# Reading a minibinder's interface with FliO/FliZ

The target, flagellar protein FliO/FliZ from Neptunomonas: MAWFVLAVMIMAGLGYWNWQKGQVQLNALKSSGFDVSDDLKGQPRLVVDRKNKQIALVTASGYRIIPMVSLIASDMLFDRGVQMEQDFRIELQLIASVQPAGPVYYENETLARMALDKLHAALR

The starting design, an 86-residue minibinder: DEAIRLIISFGPIIFFVRFILRSGLSPEEKRELLREALIRAKIIIIDAIELFRREGRGHPSREQRRIMRFFKRGYQELVEELEALE

Computed backbone of the complex, before any changes:
């Protein structure tokens, strides 16, 4: 029983440390000139810069800026698990000349749909 | 119906771009107009995604998939033309 509690605490600590690294990367993105107009959250974290017509994906290891012109389409998908729908995500379809990106995962369908609707509003 | 309106809207964008590319405009003027065409094409793609999501619950019909492939291929071609100007 004691080793189980220790394992849970270690996993929680690693999760927090990873989240902190993501915050560092988000701040680095902002310092590079990216104007975060919308934070669509998700994993990897999806942020929008309406002013410069770009989006970005942020992880603990870095960030990637994607011009809106490079994004052909975005749509919500999920996989059917053993007994329920799971892995709700936004798929990003980019032009063939750039490296693929995403998907962006969300905890539930409602969050993914809200993020998709906000993304579509920003792309208009 | 609404899907037909989207198809009818996309064709003129392609025609407009081909006309601009053959014009005597400067490369920068061509790039600016092509960027505007890309914005309009993306709006059509977004409208199509939202329309097809309302009509189907994540199960697009064969016709919806064909229409989407046509729009996405068109968008990809427009970006390739823009990259050729740069």

The binder meets the target with its second and third helices. Helix 2 lies against target His120, Leu123 and Arg124, and also reaches Asp75, Asp117 and the backbone of Met68 and Leu71. Helix 3 covers target Val69, Ile72 and the stretch from Gln93 to Ser97.

All structures here are modelled, so read every effect on binding as a prediction and not a measurement. Each round makes one substitution in the incumbent, the best binder design so far.

## 1. What does Arg31 to Ile do?

Arg31 to Ile makes the modelled interaction stronger and is carried forward. Neither side chain at this helix 2 position keeps steady contact with the target. Elsewhere, binder Arg53 gains a salt bridge to target Asp75, so the benefit may be indirect.

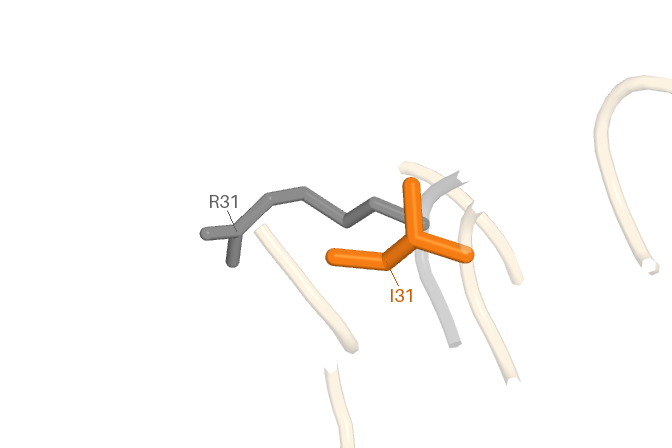
Arg31 to Ile, with the old side chain gray and the new one orange; target residues, blue in close-ups, are too distant to appear here. Only one of the repeated predictions is pictured each time, with dashes for its possible hydrogen bonds; only those that persist from model to model count as bonds in the text.

## 2. How does Lys42 to Tyr fare?

With Lys42 to Tyr, the modelled interaction gets much weaker, and the incumbent stays. From helix 2, lysine hydrogen-bonds to the backbone of target Met68 and Leu71 and rests against Leu123. The tyrosine variant cannot be placed reliably, but a rigid ring probably cannot mimic a flexible chain whose amino tip donates hydrogen bonds in several directions.

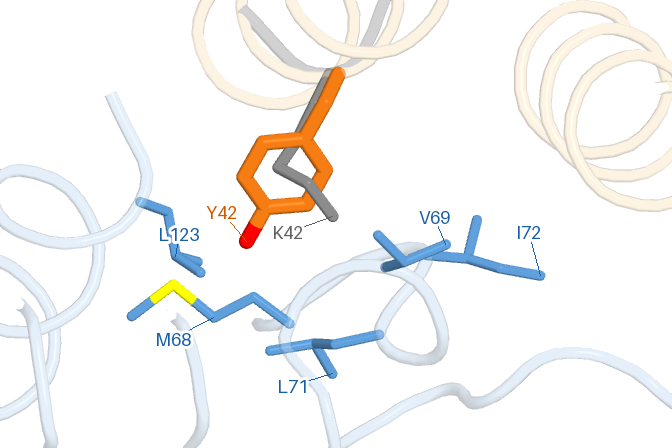
Lys42 to Tyr, overlaid on the earlier design's pose beside target Met68, Leu71 and Leu123.

## 3. What follows from Gln76 to Trp?

Gln76 to Trp greatly weakens the modelled interaction and is dropped. The glutamine, on helix 3, lies against target Ile95 and hydrogen-bonds to the backbone of Ala96. The variant's position on the target is uncertain; plausibly, the bulky indole fits poorly beside this loop.

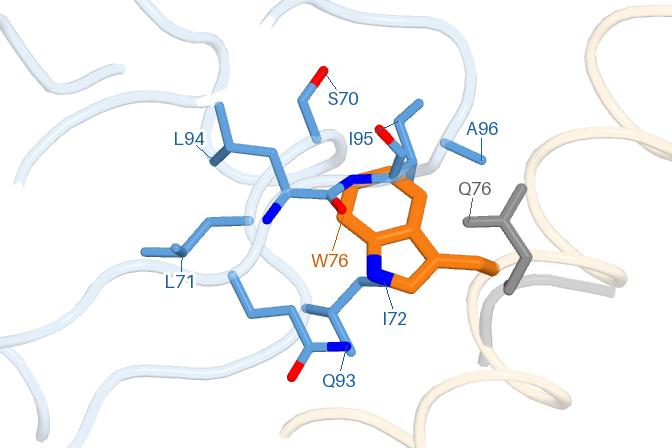
Gln76 to Trp, laid onto the earlier design's pose near target Ile72, Gln93, Ile95 and Ala96.

## 4. What is the effect of Arg35 to Glu?

The modelled interaction gets stronger with Arg35 to Glu, which joins Ile31 in the incumbent. This helix 2 position has no lasting target contact before or after. Reversing the charge could alter long-range electrostatics or the helix itself, but the contacts do not explain the gain.

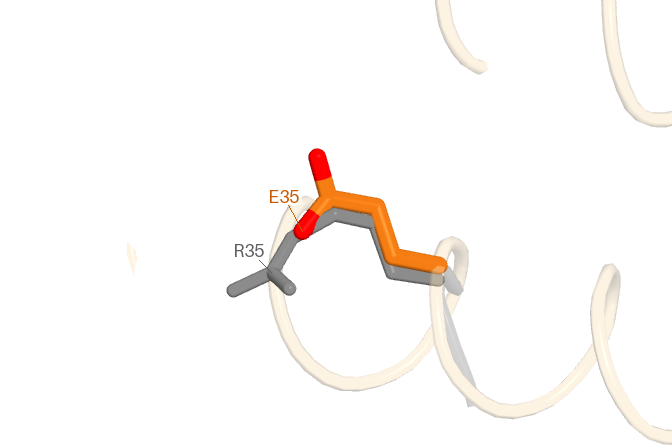
Arg35 to Glu, with no target residue near enough to draw.

## 5. How does the design respond to Arg53 to Lys?

Arg53 to Lys gives a weaker modelled interaction, so arginine stays. In the current incumbent's model, this helix 2 arginine is simply close to the like-charged target Arg113. Lysine forms a salt bridge with target Asp75 and a hydrogen bond to the backbone of Met76, while binder Ile49 loses its packing against Asp75. That loss may outweigh the attractive new bonds, though the contacts do not settle the matter.

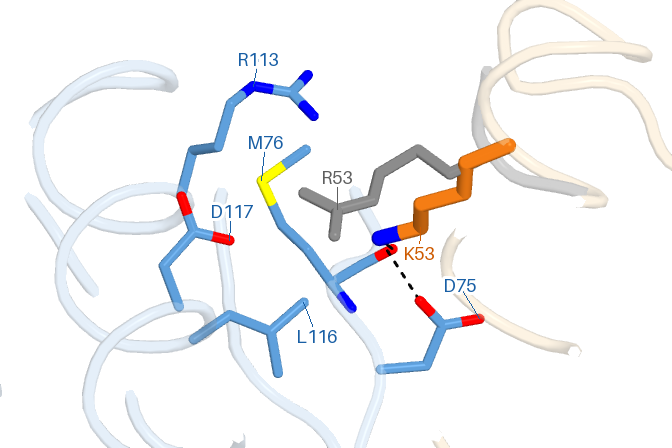
Arg53 to Lys, with target Asp75, Met76, Arg113 and Asp117.

## 6. What does Lys42 to Tyr do alongside Glu35?

Lys42 to Tyr again leaves the modelled interaction much weaker and is set aside. No dependable bound arrangement emerges. The charge reversal at binder position 35 apparently cannot make up for removing lysine's bonds to the backbone of target Met68 and Leu71.

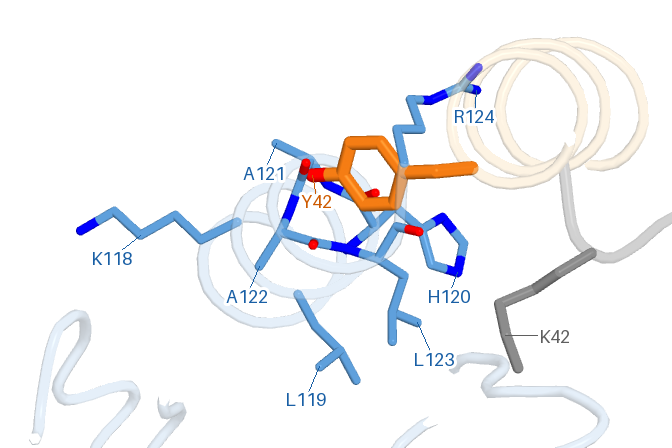
Lys42 to Tyr, superimposed on the earlier design's pose with target Lys118 through Arg124.

## 7. What happens with Ile49 to Tyr?

Ile49 to Tyr weakens the modelled interaction sharply and is not kept. Isoleucine, on helix 2, sits against target Asp75 and His120. Tyrosine keeps the Asp75 contact, meets target Ala73 and hydrogen-bonds to Gln93, but no longer packs with His120. A compact side chain seems to suit this space better than a long ring, even one that finds a polar partner.

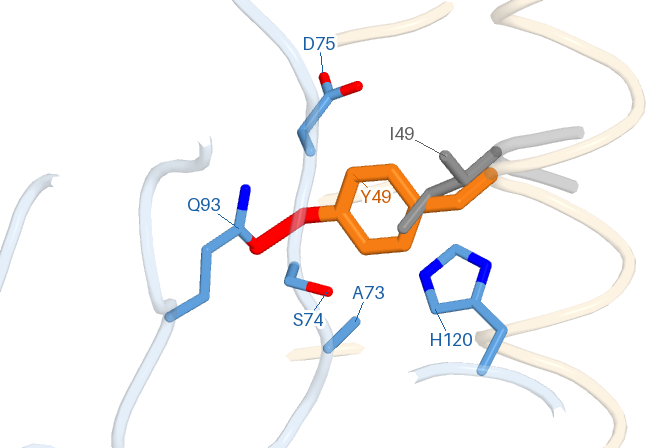
Ile49 to Tyr, among target Ala73, Asp75, Gln93 and His120.

## 8. How does Lys42 to Asn fare?

A much weaker modelled interaction follows Lys42 to Asn, and lysine remains. The model cannot settle where this variant sits. Asparagine can donate hydrogen bonds, but it is neutral and probably too short to reach the backbone of target Met68 and Leu71. Together with the tyrosine result, this suggests that the position needs lysine's mix of reach, flexibility and charge.

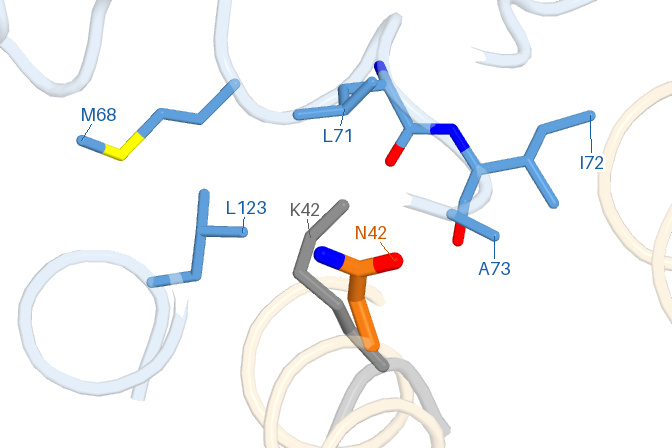
Lys42 to Asn, overlaid on the earlier design's pose near target Met68, Leu71 and Leu123.

## 9. What does Gln76 to Tyr do?

Gln76 to Tyr makes the modelled interaction weaker, leaving the incumbent in place. Glutamine now nestles against both target Ile95 and Ala96 and bonds to the Ala96 backbone. Tyrosine retains the packing and adds target Ile72, but the backbone bond disappears, as does the hydrogen bond from binder Glu83 to target Ser97. Extra nonpolar contact appears to be a poor trade for polar bonds along this loop.

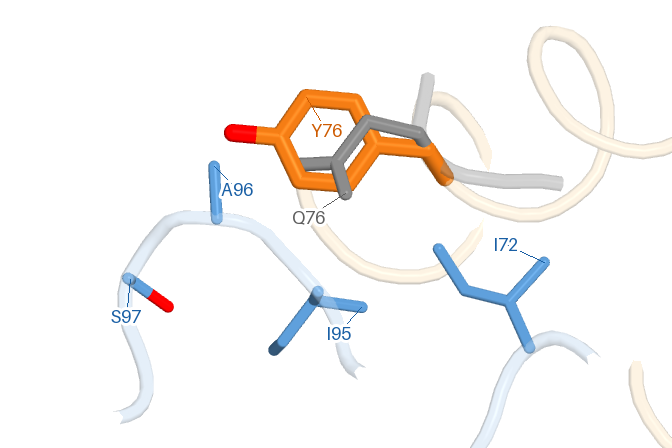
Gln76 to Tyr, beside target Ile72, Ile95, Ala96 and Ser97.

## 10. What follows from Lys72 to Arg?

The modelled interaction weakens with Lys72 to Arg, so it is not adopted. Either side chain, from helix 3, lies against target Ile72 and Gln93 and hydrogen-bonds to Gln93. Charge and partners are the same, so the contacts leave this result unexplained.

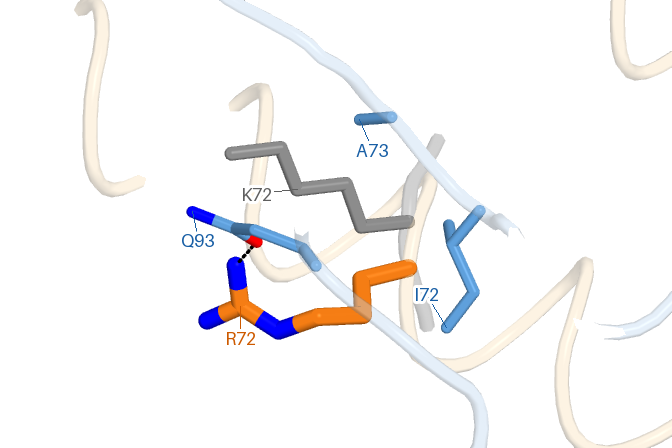
Lys72 to Arg, with target Ile72, Ala73 and Gln93.

## 11. What is the effect of Glu50 to Asn?

After Glu50 to Asn, the modelled interaction is far weaker, and glutamate stays. On helix 2, glutamate hydrogen-bonds to target His120 and forms a salt bridge with Arg124, despite lying near the negative Asp117. The shorter, neutral asparagine only grazes His120. Any relief from repulsion seems small beside the loss of those bonds.

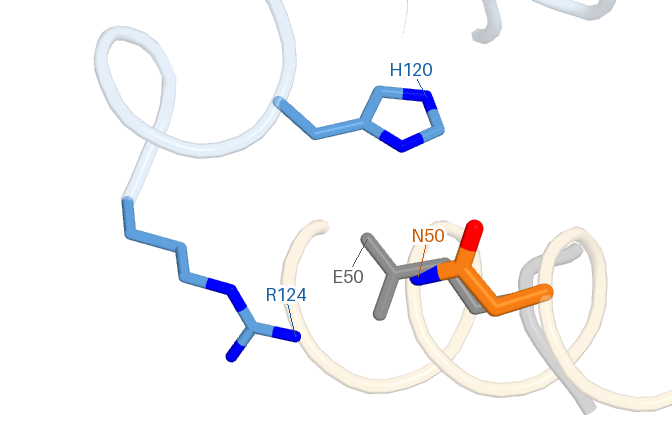
Glu50 to Asn, next to target His120 and Arg124.

## 12. What happens with Val79 to Ala?

Val79 to Ala strengthens the modelled interaction, and the incumbent now carries Ile31, Glu35 and Ala79. Alanine preserves this helix 3 position's contact with target Ile95, while binder Tyr75 gains packing against target Val69. The smaller side chain may let the helix settle more snugly. Alanine also favors helical structure more than valine does, which could contribute.

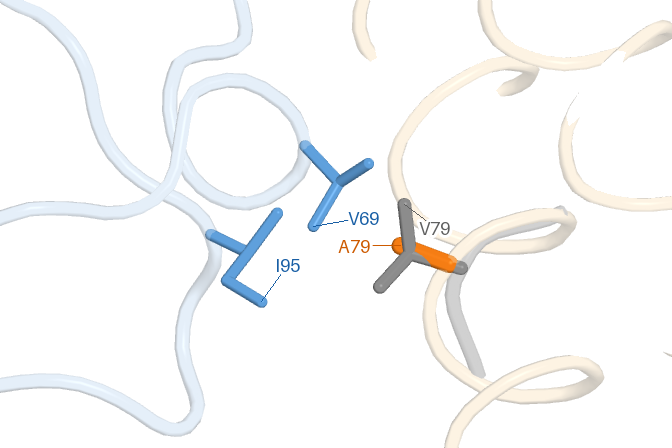
Val79 to Ala, with target Val69 and Ile95.

## 13. What does Lys42 to Tyr do alongside Ala79?

Once more, Lys42 to Tyr makes the modelled interaction much weaker and is discarded. The variant again lacks a trustworthy placement. The result holds across different incumbents, which supports the idea that lysine's hold on the target backbone helps position the binder.

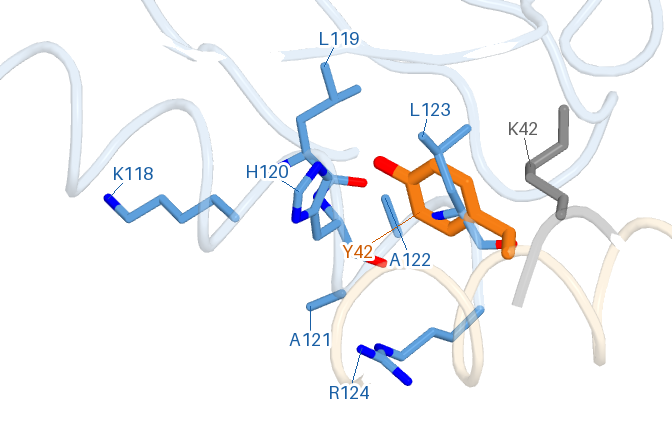
Lys42 to Tyr, laid onto the earlier design's pose with target residues including His120, Leu123 and Arg124.

## 14. How does Leu21 to Val fare?

Leu21 to Val leaves the modelled interaction about the same, and the incumbent is retained. The position is on helix 1, and neither residue consistently touches the target. A modest hydrophobic swap outside the interface plausibly has little to change.

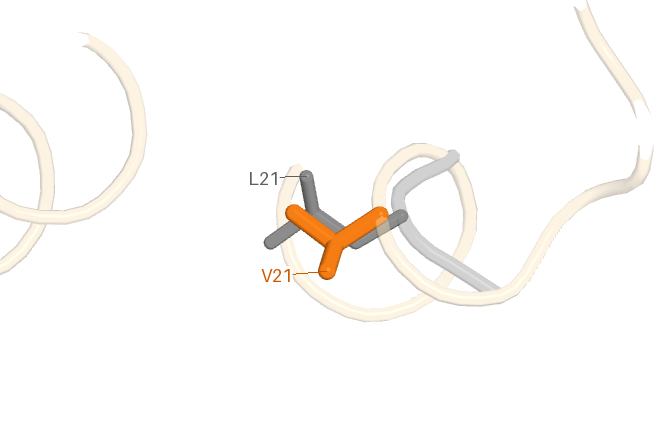
Leu21 to Val, with no target residue within drawing range.

## 15. How does the design respond to Ile46 to Val?

With Ile46 to Val, the modelled interaction gets weaker, so isoleucine stays. Both residues press from helix 2 against target His120, Leu123 and Arg124, and in the variant binder Glu50 also packs against His120. Valine is one carbon smaller and may fill the space less completely, though the contacts themselves show no loss.

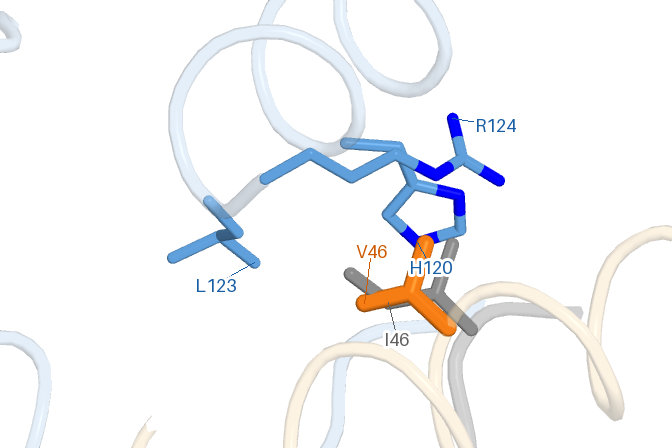
Ile46 to Val, beside target His120, Leu123 and Arg124.

## 16. What follows from Asp47 to Trp?

Asp47 to Trp produces a far weaker modelled interaction and is dropped. Aspartate, on helix 2, forms a salt bridge with target Arg124, which neutral tryptophan cannot do. How the variant would dock is unclear, so lost charge and added bulk are both possible causes.

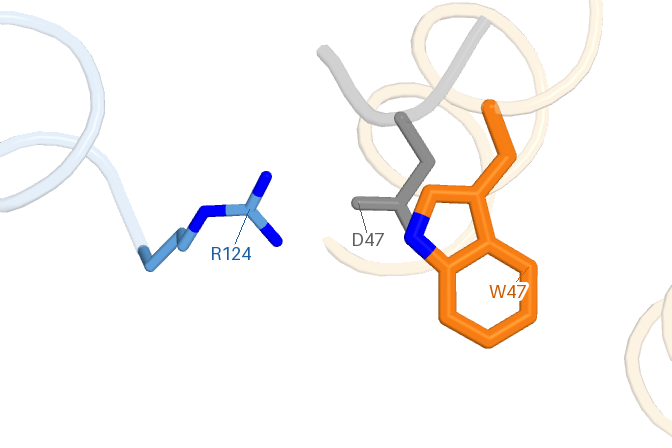
Asp47 to Trp, superimposed on the earlier design's pose near target Arg124.

## 17. What does Ile39 to Met do?

The modelled interaction is essentially unchanged by Ile39 to Met, which is not carried forward. Isoleucine at this helix 2 position has no steady partner on the target, and the longer methionine only brushes target Val69 and Leu123. Meanwhile, binder Ile46 loses its packing with target Arg124. These changes may be minor, or may cancel.

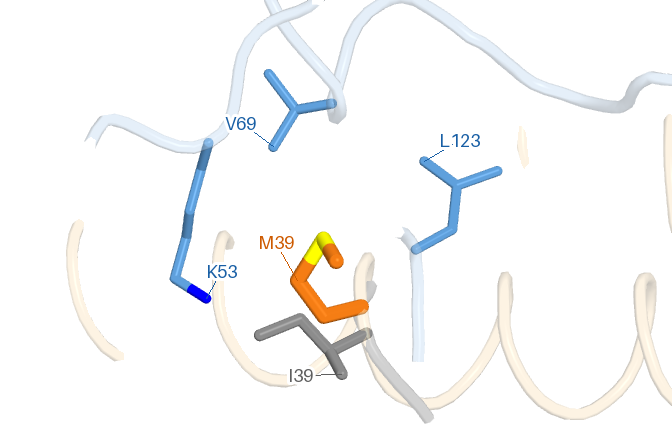
Ile39 to Met, with target Lys53, Val69 and Leu123.

## 18. What is the effect of Ile46 to Phe?

Ile46 to Phe greatly weakens the modelled interaction, and the incumbent stands. The ring keeps contact with target His120 and Leu123 but trades Arg124 for Ala73. Binder Glu50 also loses its hydrogen bond to target His120 and its salt bridge to Arg124. Taken with the valine result, this suggests a space sized for isoleucine, where extra bulk disturbs neighboring bonds.

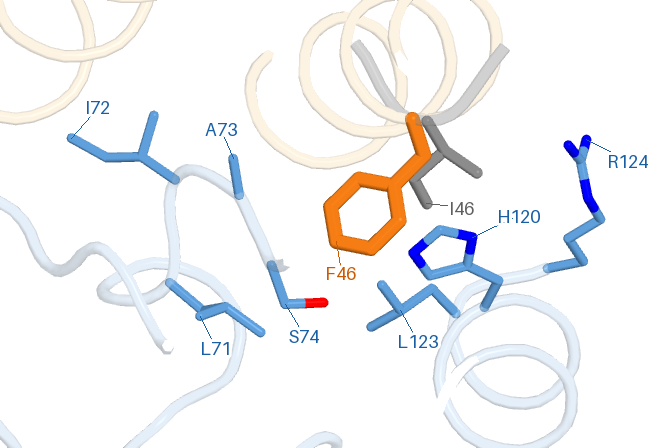
Ile46 to Phe, among target Ala73, His120, Leu123 and Arg124.

## 19. What does Gln76 to Trp do alongside Ala79?

Gln76 to Trp again yields a much weaker modelled interaction and is not kept. Tryptophan touches target Ile95 but gives up glutamine's packing and backbone bond with Ala96. The binder shifts on the target, and its Ala79 loses contact with target Ile95. As with tyrosine, a ring seems unable to replace the amide's fit against this loop.

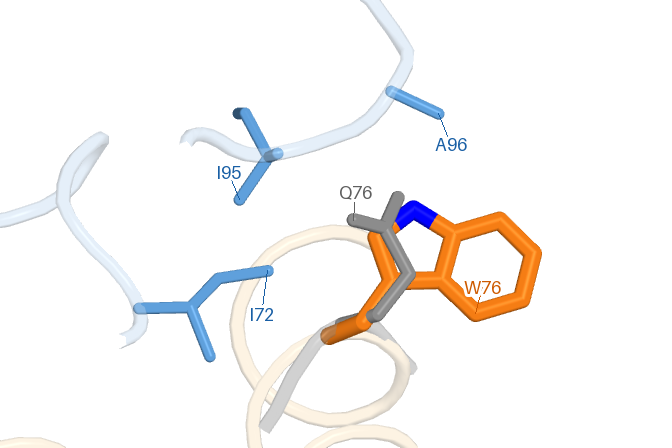
Gln76 to Trp, near target Ile72, Ile95 and Ala96.

## The resulting design

The best design overall: DEAIRLIISFGPIIFFVRFILRSGLSPEEKIELLEEALIRAKIIIIDAIELFRREGRGHPSREQRRIMRFFKRGYQELAEELEALE

It combines Arg31 to Ile, Arg35 to Glu and Val79 to Ala. Its modelled interaction is much stronger than the starting design's, and its interface is predicted with confidence. Of the substituted residues, only Ala79 steadily touches the target. Among the unchanged binder residues, Ile43 now rests against target Arg124, Arg53 pairs with target Asp75, and His59, in a loop, hydrogen-bonds to target Arg80.

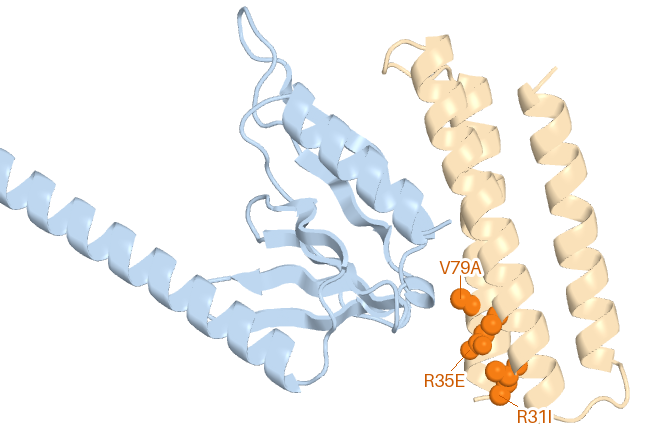
The whole final complex, with the target pale blue, the binder pale orange and the side chains that differ from the start as orange spheres.

## What this target wants from a binder

On helix 2, the predictions favor a long, flexible, positive Lys42 that reaches the backbone of target Met68 and Leu71. They favor medium-sized branched side chains for packing: Ile46 against target His120, Leu123 and Arg124, and Ile49 against target Asp75. Beside these, the acidic Asp47 and Glu50 pair with target Arg124, and Glu50 also bonds to target His120. Arginine is preferred over lysine at binder position 53.

On helix 3, they favor Lys72 against target Ile72 and Gln93, the amide of Gln76 at the backbone of target Ala96, and a small Ala79 beside target Ile95. Binder Tyr75 and Glu83 add contacts with target Val69 and Ser97, respectively, though no substitution tests them.

The predictions argue against aromatic rings at binder positions 42, 46, 47, 49 and 76, and against the short, neutral asparagine at 42 or 50. Even conservative swaps at 46, 53 and 72 weaken the modelled interaction. They favor keeping those contacts intact, while replacing the noncontacting arginines at 31 and 35 with isoleucine and glutamate, respectively.